Side-chain changes in a minibinder against a Flavobacterium LTXXQ motif protein

The starting design was a helical minibinder of 82 residues, modelled against an LTXXQ motif family protein from Flavobacterium.

Target sequence: MKKLIAVVTLVLAFSVSAQAQDKKSNFNDAAQKDVAALIEKVTIDQTLKQDMYTLMVSKHEMLAAAKSPADKQKVSDMIEHKILSGVSKEQRKVLTDNPALLKQLSH

Starting binder: SEELSEEEEEEVIKLIKKLKKEVADFATAFQAGKVTAEEFNSFIKKIKENIAKAKALEGDASLPLWILMYMVEALENAYANQ

A model of the two together, with the target as the first chain:
């Protein structure tokens, strides 16, 4: 049995200060909502679910750190590419057929 | 073209998924206090070598590769801050 909890713990350990820890908690909550929306429309296994959760946490971190609308768009474009490259052809079709969901996940 | 074939891409993705599993298992042992400094440094060096090979082959980091890189960075930060 693989330790998916260890991946989540590592993400939290990346945040080493009380202030960074507070921001990390808010990103975790936002990421949970993103993954919930994803699994309502796309069937994914537990490994991919954890990968998407980690990606969504990182997305919110990068968007919060971005200095300009252009930098935010670069983050969103990168995240969209990671999502679409990280799923099967069948899963990708569901996402491309649901642009509102894909926009939520990449923004 | 110079890009990986579909079959080669699938093989690289499978390898990366295996490496992610190895990192997750190692992180569990590390958190349990079961890893010496030598074992940590050796593991990190080996994983980074494999990541570099995967990056050279893909040309654009896939989701599994990106997650693997993020996991290794988080593990290194945890080690440095203990």
């Amino acid at each position: 049995m693989k330790k998916l909890i260890a991946v989540v713990t590592l993400v939290l350990a990346f945040s080493v200060s009380a202030q960074a820890q507070d921001k990390k908690s808010n990103f975790n909550d936002a990421a949970q909502k993103d993954v919930a929306a994803l699994i309502e429309k796309v069937t994914i296994d537990q490994t991919l679910k954890q990968d998407m959760y980690t990606l969504m946490v990182s997305k919110h971190e990068m968007l919060a750190a971005a200095k300009s609308p252009a930098d935010k768009q670069k983050v969103s474009d990168m995240i969209e590419h990671k999502i679409l490259s990280g799923v099967s052809k069948e899963q990708r079709k569901v996402l491309t057929d649901n642009p509102a969901l894909l926009k939520q996940l990449s923004h | 073209s110079e890009e990986l074939s579909e079959e080669e891409e699938e093989e690289v993705i499978k390898l990366i998924k295996k490496l992610k599993k190895e990192v997750a298992d190692f992180a569990t042992a590390f958190q349990a206090g079961k890893v010496t400094a030598e074992e940590f440094n050796s593991f990190i060096k080996k994983i980074k070598e494999n990541i570099a090979k995967a990056k050279a082959l893909e040309g654009d980091a896939s989701l599994p590769l990106w997650i693997l890189m993020y996991m290794v960075e988080a593990l290194e930060n945890a080690y440095a801050n203990q």

The binder met the target mainly through helix 3. Its L63 lay against target M52, L55, K82 and G86, and its W66 against L55, S58 and K82. Further along, binder I67 rested on target D51, T54 and L55, Y70 on T54, and A74 on L10 and F14. From helix 1, binder E6 and K20 formed salt bridges with target K89 and D51, respectively, while the backbone of loop residue A61 hydrogen-bonded to target K82. Every structure and outcome here was computed, and none was measured in a laboratory. All changes were made to the binder.

1. With V12K, A61P and S62F, the binder was predicted to bind about as before. Position 12, in helix 1, had no lasting target contact in either form. In the loop, proline at 61 lost the backbone hydrogen bond to target K82, and phenylalanine at 62 gave up serine's glancing contact with K82 and S85. These loop contacts seemed dispensable in this combination, and the starting design was retained.

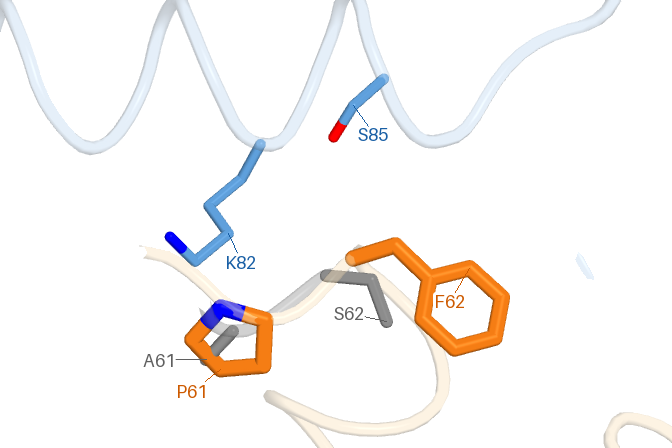
A61P and S62F beside target K82 and S85, with old side chains in gray, new ones in orange and target residues in blue. Only one of the repeated predictions is pictured each time, with dashes for its possible hydrogen bonds; a bond that most other predictions lack is treated as absent in the text.

2. The binder bearing D25Q, W66D and I67N was expected to stick far worse than the starting design. It could not be placed reliably on the target. D25, in helix 1, had made no stable contact, so the likelier cause was the replacement of two hydrophobic interface residues with small polar ones. The changes were dropped.

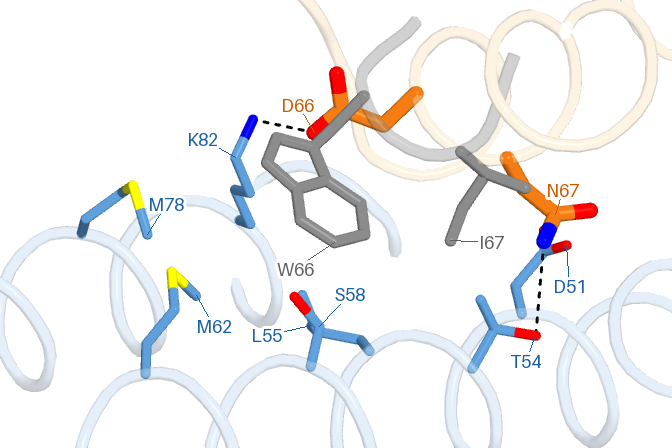
W66D and I67N with target residues including D51, T54, L55, S58 and K82.

3. Given D25Q, W66D and E73F, the model expected greatly diminished binding. Again no dependable pose emerged, and nothing was kept. Neither D25 nor E73 had steadily touched the target, which pointed toward W66D without isolating it: a short, charged aspartate offers little of the broad surface that tryptophan had laid against target L55, S58 and K82.

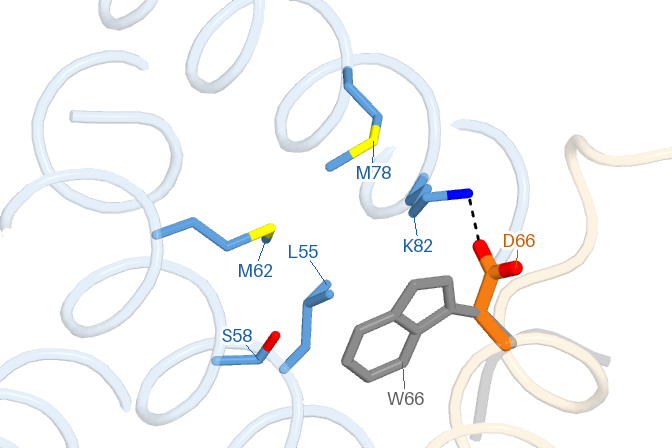
W66D with target L55, S58, M62, M78 and K82.

4. For K20R, the predicted binding outlook was positive. Arginine preserved the salt bridge to target D51, and its guanidinium group, which can meet both oxygens of a carboxylate, may have suited it better. The pose also shifted, bringing binder F30 onto target F14 and Q31 onto L10, although binder K21 came near the like charge of target K3. This became the best design so far.

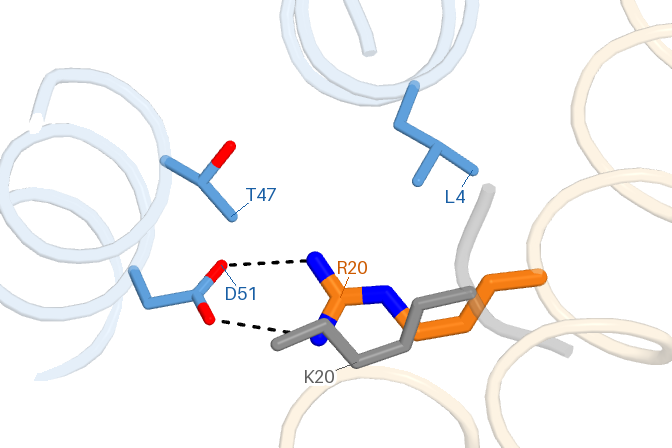
K20R with target L4, T47 and D51.

5. Together, R20W, K21L and W66F pushed predicted binding sharply downward. K21L removed the positive charge near target K3, but R20W removed the partner of target D51, and W66F shrank a central aromatic side chain. With no trustworthy pose, the blame could not be divided, and the K20R design stayed.

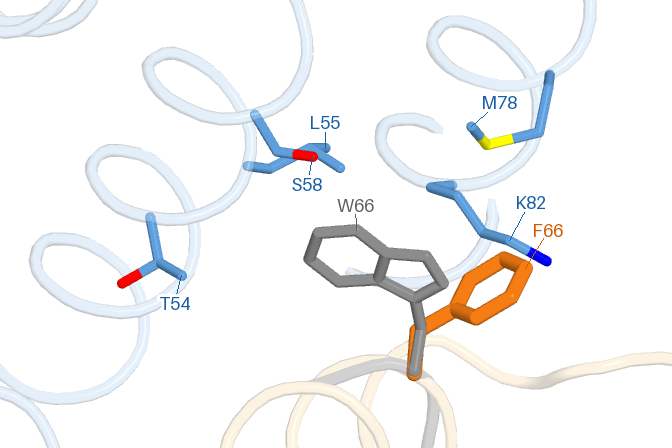
W66F, with the variant laid onto the earlier design's pose, beside target T54, L55, S58, M78 and K82.

6. Carrying F30I, the binder was predicted to bind about as readily as before. This helix 1 position lost its contact with target F14. As the binder moved, its M71 and A74 left target V7 and V11, but its D60 reached target H81 and its K21 drew away from target K3. Gains and losses may have cancelled, and F30 was retained.

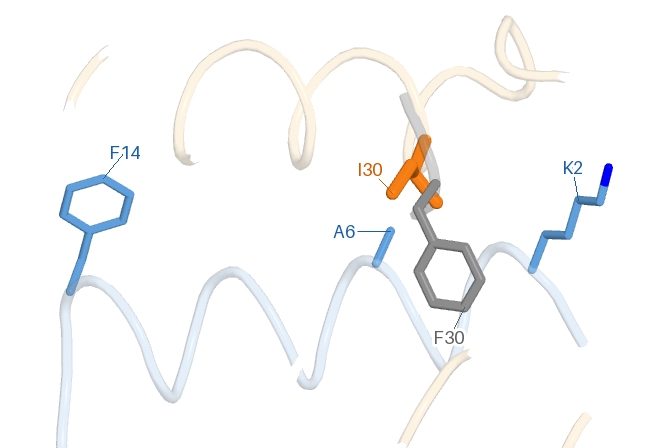
F30I with target K2, A6 and F14.

7. The binder bearing Y70K was expected to stick better than the best design so far. Tyrosine had rested on target T54, whereas lysine found no regular partner, so local contacts did not explain the gain. It may have come from a shift in pose, which set binder D60 against target H81 and parted binder F30 from target F14. Y70K was carried forward with K20R.

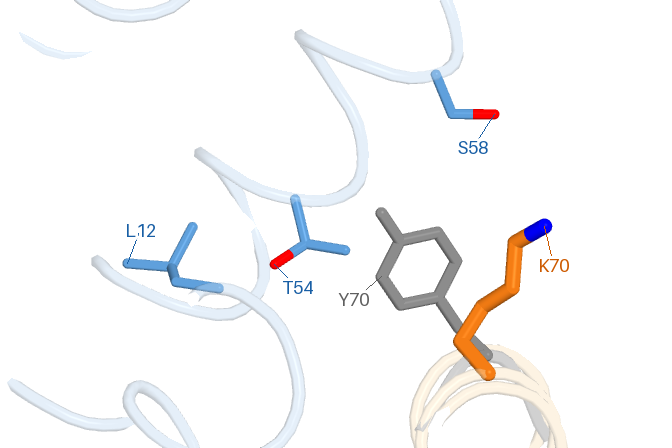
Y70K with target L12, T54 and S58.

8. Given L63F, the model expected diminished binding. Phenylalanine touched target D51, M52, L55, K82 and G86, just as leucine had, but the backbone hydrogen bond to S85 disappeared. Binder D60 also lost its packing against target H81 and its salt bridge to K82. The rigid ring probably fitted only by displacing the binder, and leucine stayed.

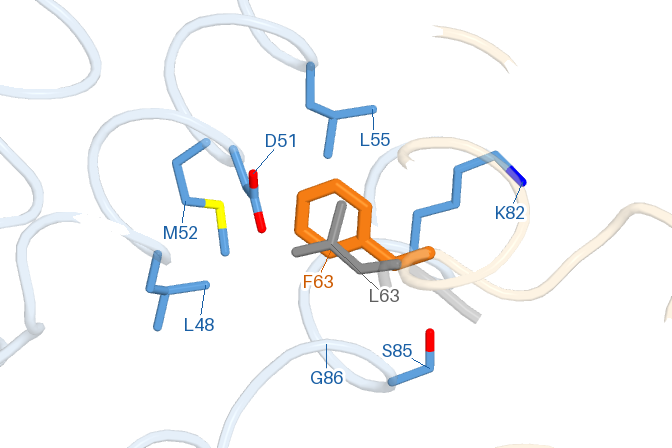
L63F among target residues including M52, L55, K82, S85 and G86.

9. For A24Y, L75W and A78T, the computed outlook was negative. Tyrosine at 24, in helix 1, engaged the target no more than alanine had. In helix 3, tryptophan at 75 lost leucine's faint contact with target F14, and position 78 moved from target F14 to A6 as the pose changed. The added bulk apparently bought no useful packing, though no single change could be blamed. None was kept.

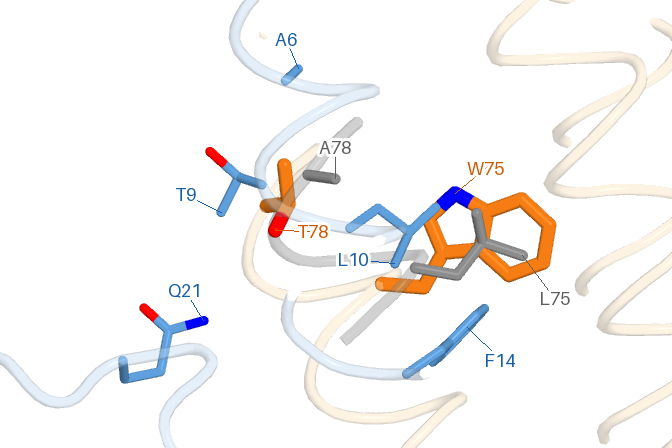
A78T and L75W, with the old binder laid onto the new pose, beside target A6, T9, L10, F14 and Q21.

10. In combination, K21N, S62N and M71F drove predicted binding far downward. Phenylalanine at 71, in helix 3, kept methionine's contact with target V7 and added V11, while the asparagines at 21 and 62 only grazed target K3 and S85. The loop rearranged its contacts: binder D60 traded its H81 packing and K82 salt bridge for a backbone hydrogen bond to K82, and binder A61 switched its backbone bond from K82 to S85. That may have outweighed the extra packing, and the set was discarded.

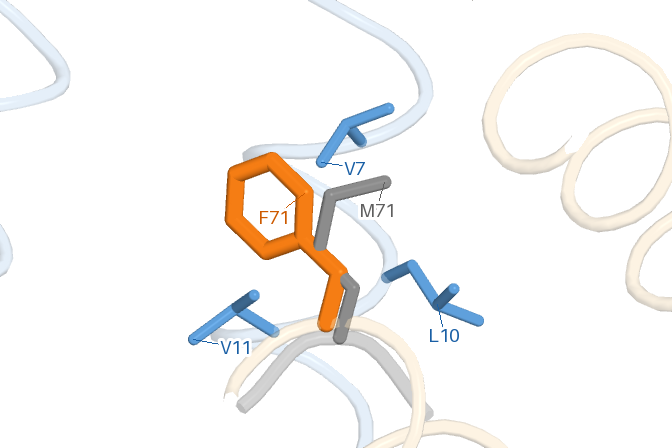
M71F with target V7, L10 and V11.

11. With M71D, the binder was predicted to bind much as before. Methionine had leaned on target V7, whereas aspartate merely brushed V11. Tolerance of so different a side chain suggested that this hydrophobic contact contributed little. The change was not adopted.

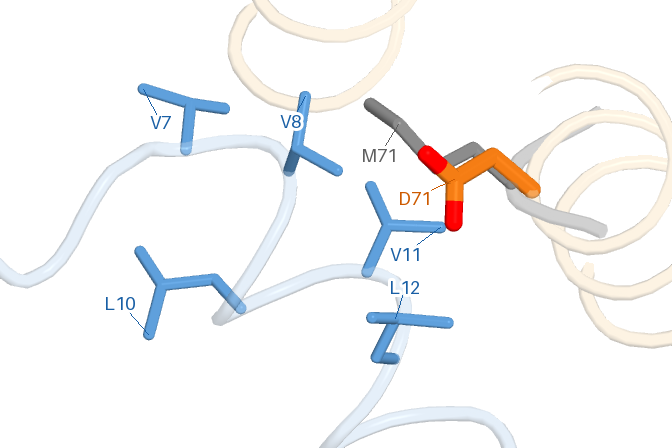
M71D with target V7, V8, L10, V11 and L12.

12. The binder bearing I67Y was expected to hold the target far less well than the best design so far. Tyrosine kept isoleucine's contacts with target D51 and T54 and added packing and a hydrogen bond with Q50. However, the binder shifted, and its D60 lost the salt bridge to target K82. The long ring plausibly made its new contacts at the expense of the overall fit, so isoleucine remained.

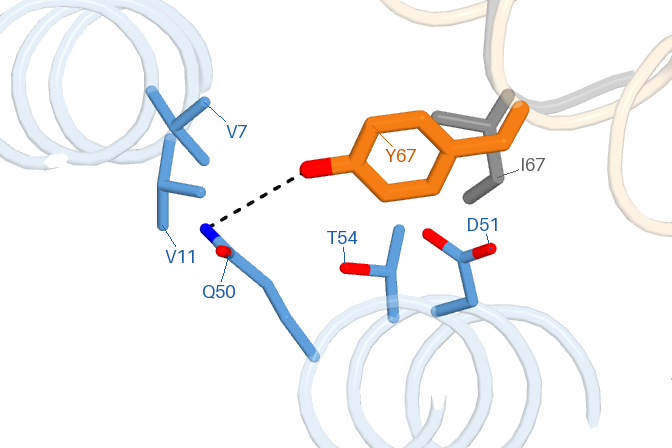
I67Y with target V7, V11, Q50, D51 and T54.

13. Given R20N, W66F and A78V, the model expected much weaker binding. Asparagine lost the salt bridge to target D51. Phenylalanine still met target T54, L55, S58 and K82, though with a smaller ring, and position 78 left target F14 to skim S17. Binder K70 settled on target T54 in the altered pose. The missing charge pair was a likely contributor, but the three changes were not separated, and all were dropped.

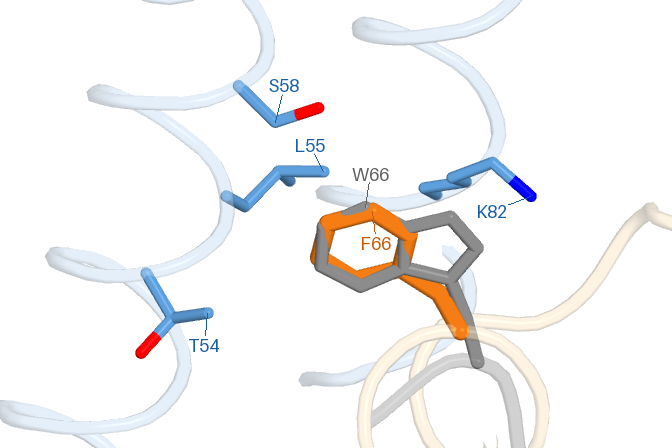
W66F with target T54, L55, S58 and K82.

14. For L63Y, the predicted outlook was strongly negative. Tyrosine reached target L48 and V87 but left M52 and L55, and its backbone bonded to K82 instead of S85. The shifted binder gained packing from S62 to target S85 and from P64 to G86, while its D60 lost the K82 salt bridge. As with phenylalanine, an aromatic ring seemed a poor shape for this site, and it was not kept.

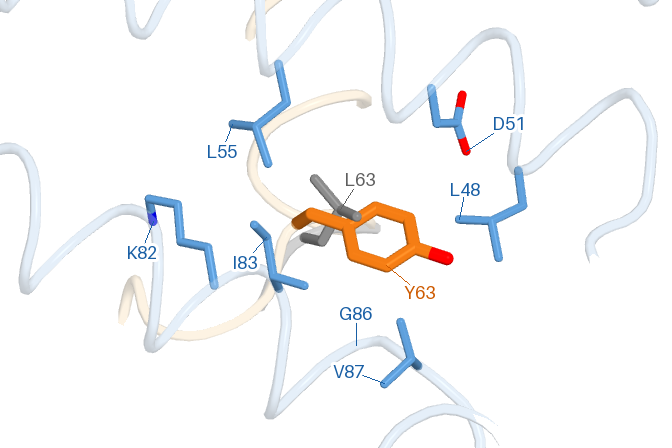
L63Y among target residues including L48, D51, K82, G86 and V87.

15. By itself, R20D pushed predicted binding steeply downward. The salt bridge to target D51 vanished, the pose moved, and aspartate found no replacement partner. A short, negative side chain could not pair with D51 and might have repelled it. Arginine stayed.

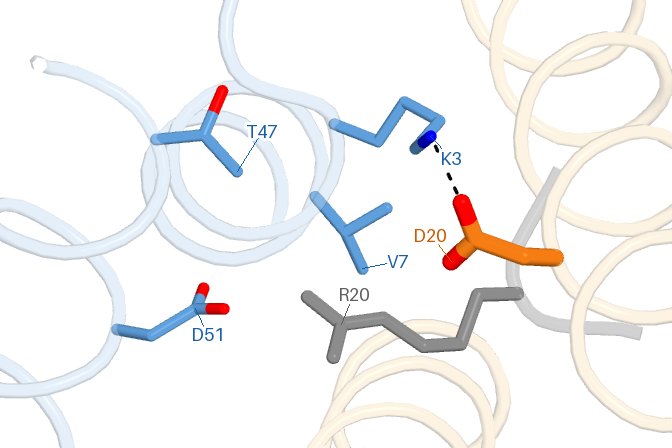
R20D with target K3, V7, T47 and D51.

16. Carrying R20F, the binder was predicted to bind far less readily, and its position on the target was uncertain. Phenylalanine offered bulk but no charge to pair with target D51. Since a neutral replacement also fared badly, losing the positive partner seemed enough to hurt, even without repulsion. Arginine again stayed.

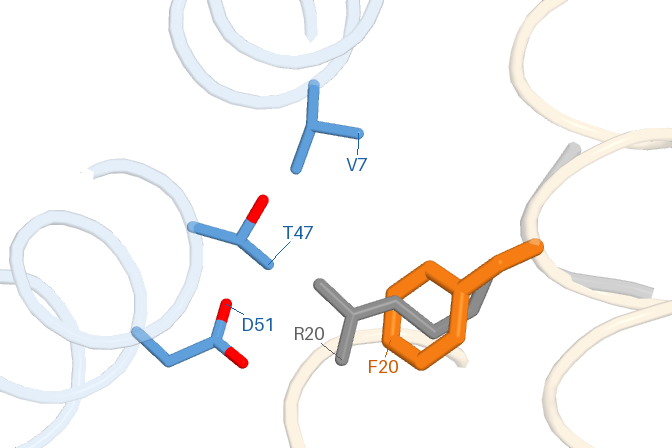
R20F, with the variant laid onto the earlier design's pose, beside target V7, T47 and D51.

17. The binder bearing A27I, D60E and L63R was expected to stick better than the best design so far. In a shifted pose, helix 1 position 27 moved from target L10 to L12, and binder P64 met target G86. Glutamate at 60 still lay against target H81, but without aspartate's hydrogen bond to it or salt bridge to K82. Arginine at 63 gave up target D51, L55 and G86, kept M52, K82 and the backbone bond to S85, and added hydrogen bonds to the backbone of K82 and S85. Its flexible stem may have packed like leucine while its tip satisfied carbonyls at the end of a target helix. No change was tested alone, and all three were kept.

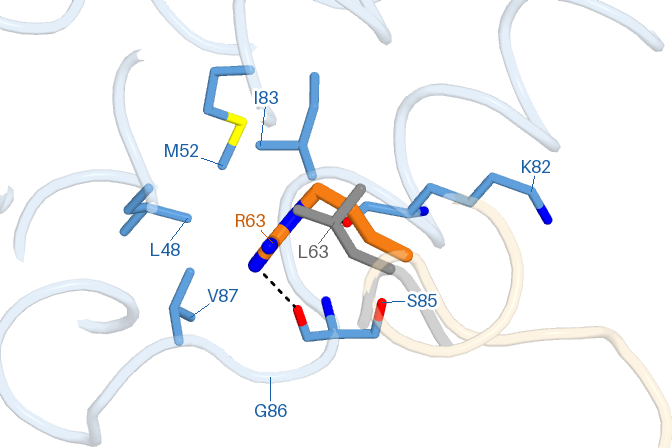
L63R among target residues including M52, K82, S85 and G86.

The best design overall carried K20R, A27I, D60E, L63R and Y70K. It was predicted to bind far better than the start, with a confidently modelled interface.

Final binder: SEELSEEEEEEVIKLIKKLRKEVADFITAFQAGKVTAEEFNSFIKKIKENIAKAKALEGEASRPLWILMKMVEALENAYANQ

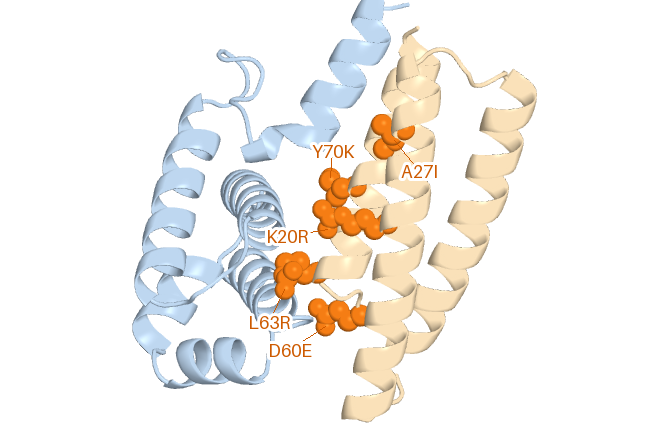
The whole final complex, with the target in pale blue, the binder in pale orange and side chains that differ from the start as orange spheres.

The predictions favored a positive side chain at binder position 20, preferably arginine, facing target D51. They also favored a hydrophobic centre on helix 3, with I67 against target D51 and T54 and W66 against T54, L55, S58 and K82, although W66 was only ever replaced alongside other residues. Position 63 suited a non-aromatic side chain: leucine, or arginine in the company of I27 and E60. Nearby, an acidic residue at 60 lay against target H81. Its salt bridge to K82 was missing from several poorer variants but also from the best, so it did not appear essential.

Around this centre, the final binder covered the target's hydrophobic N-terminal helix, with binder I27 on L12, F30 and A78 on V8, Q31 on I5 and T9, A74 on V11, and Q82 on L4. These contacts varied with the pose, and binder positions 30 and 71 each tolerated a substitution. At 70, lysine was preferred to tyrosine despite making no lasting contact. The predictions argued against acidic or neutral residues at 20, aromatic rings at 63 or 67 and, less directly, smaller side chains at 66 or a small polar one at 67.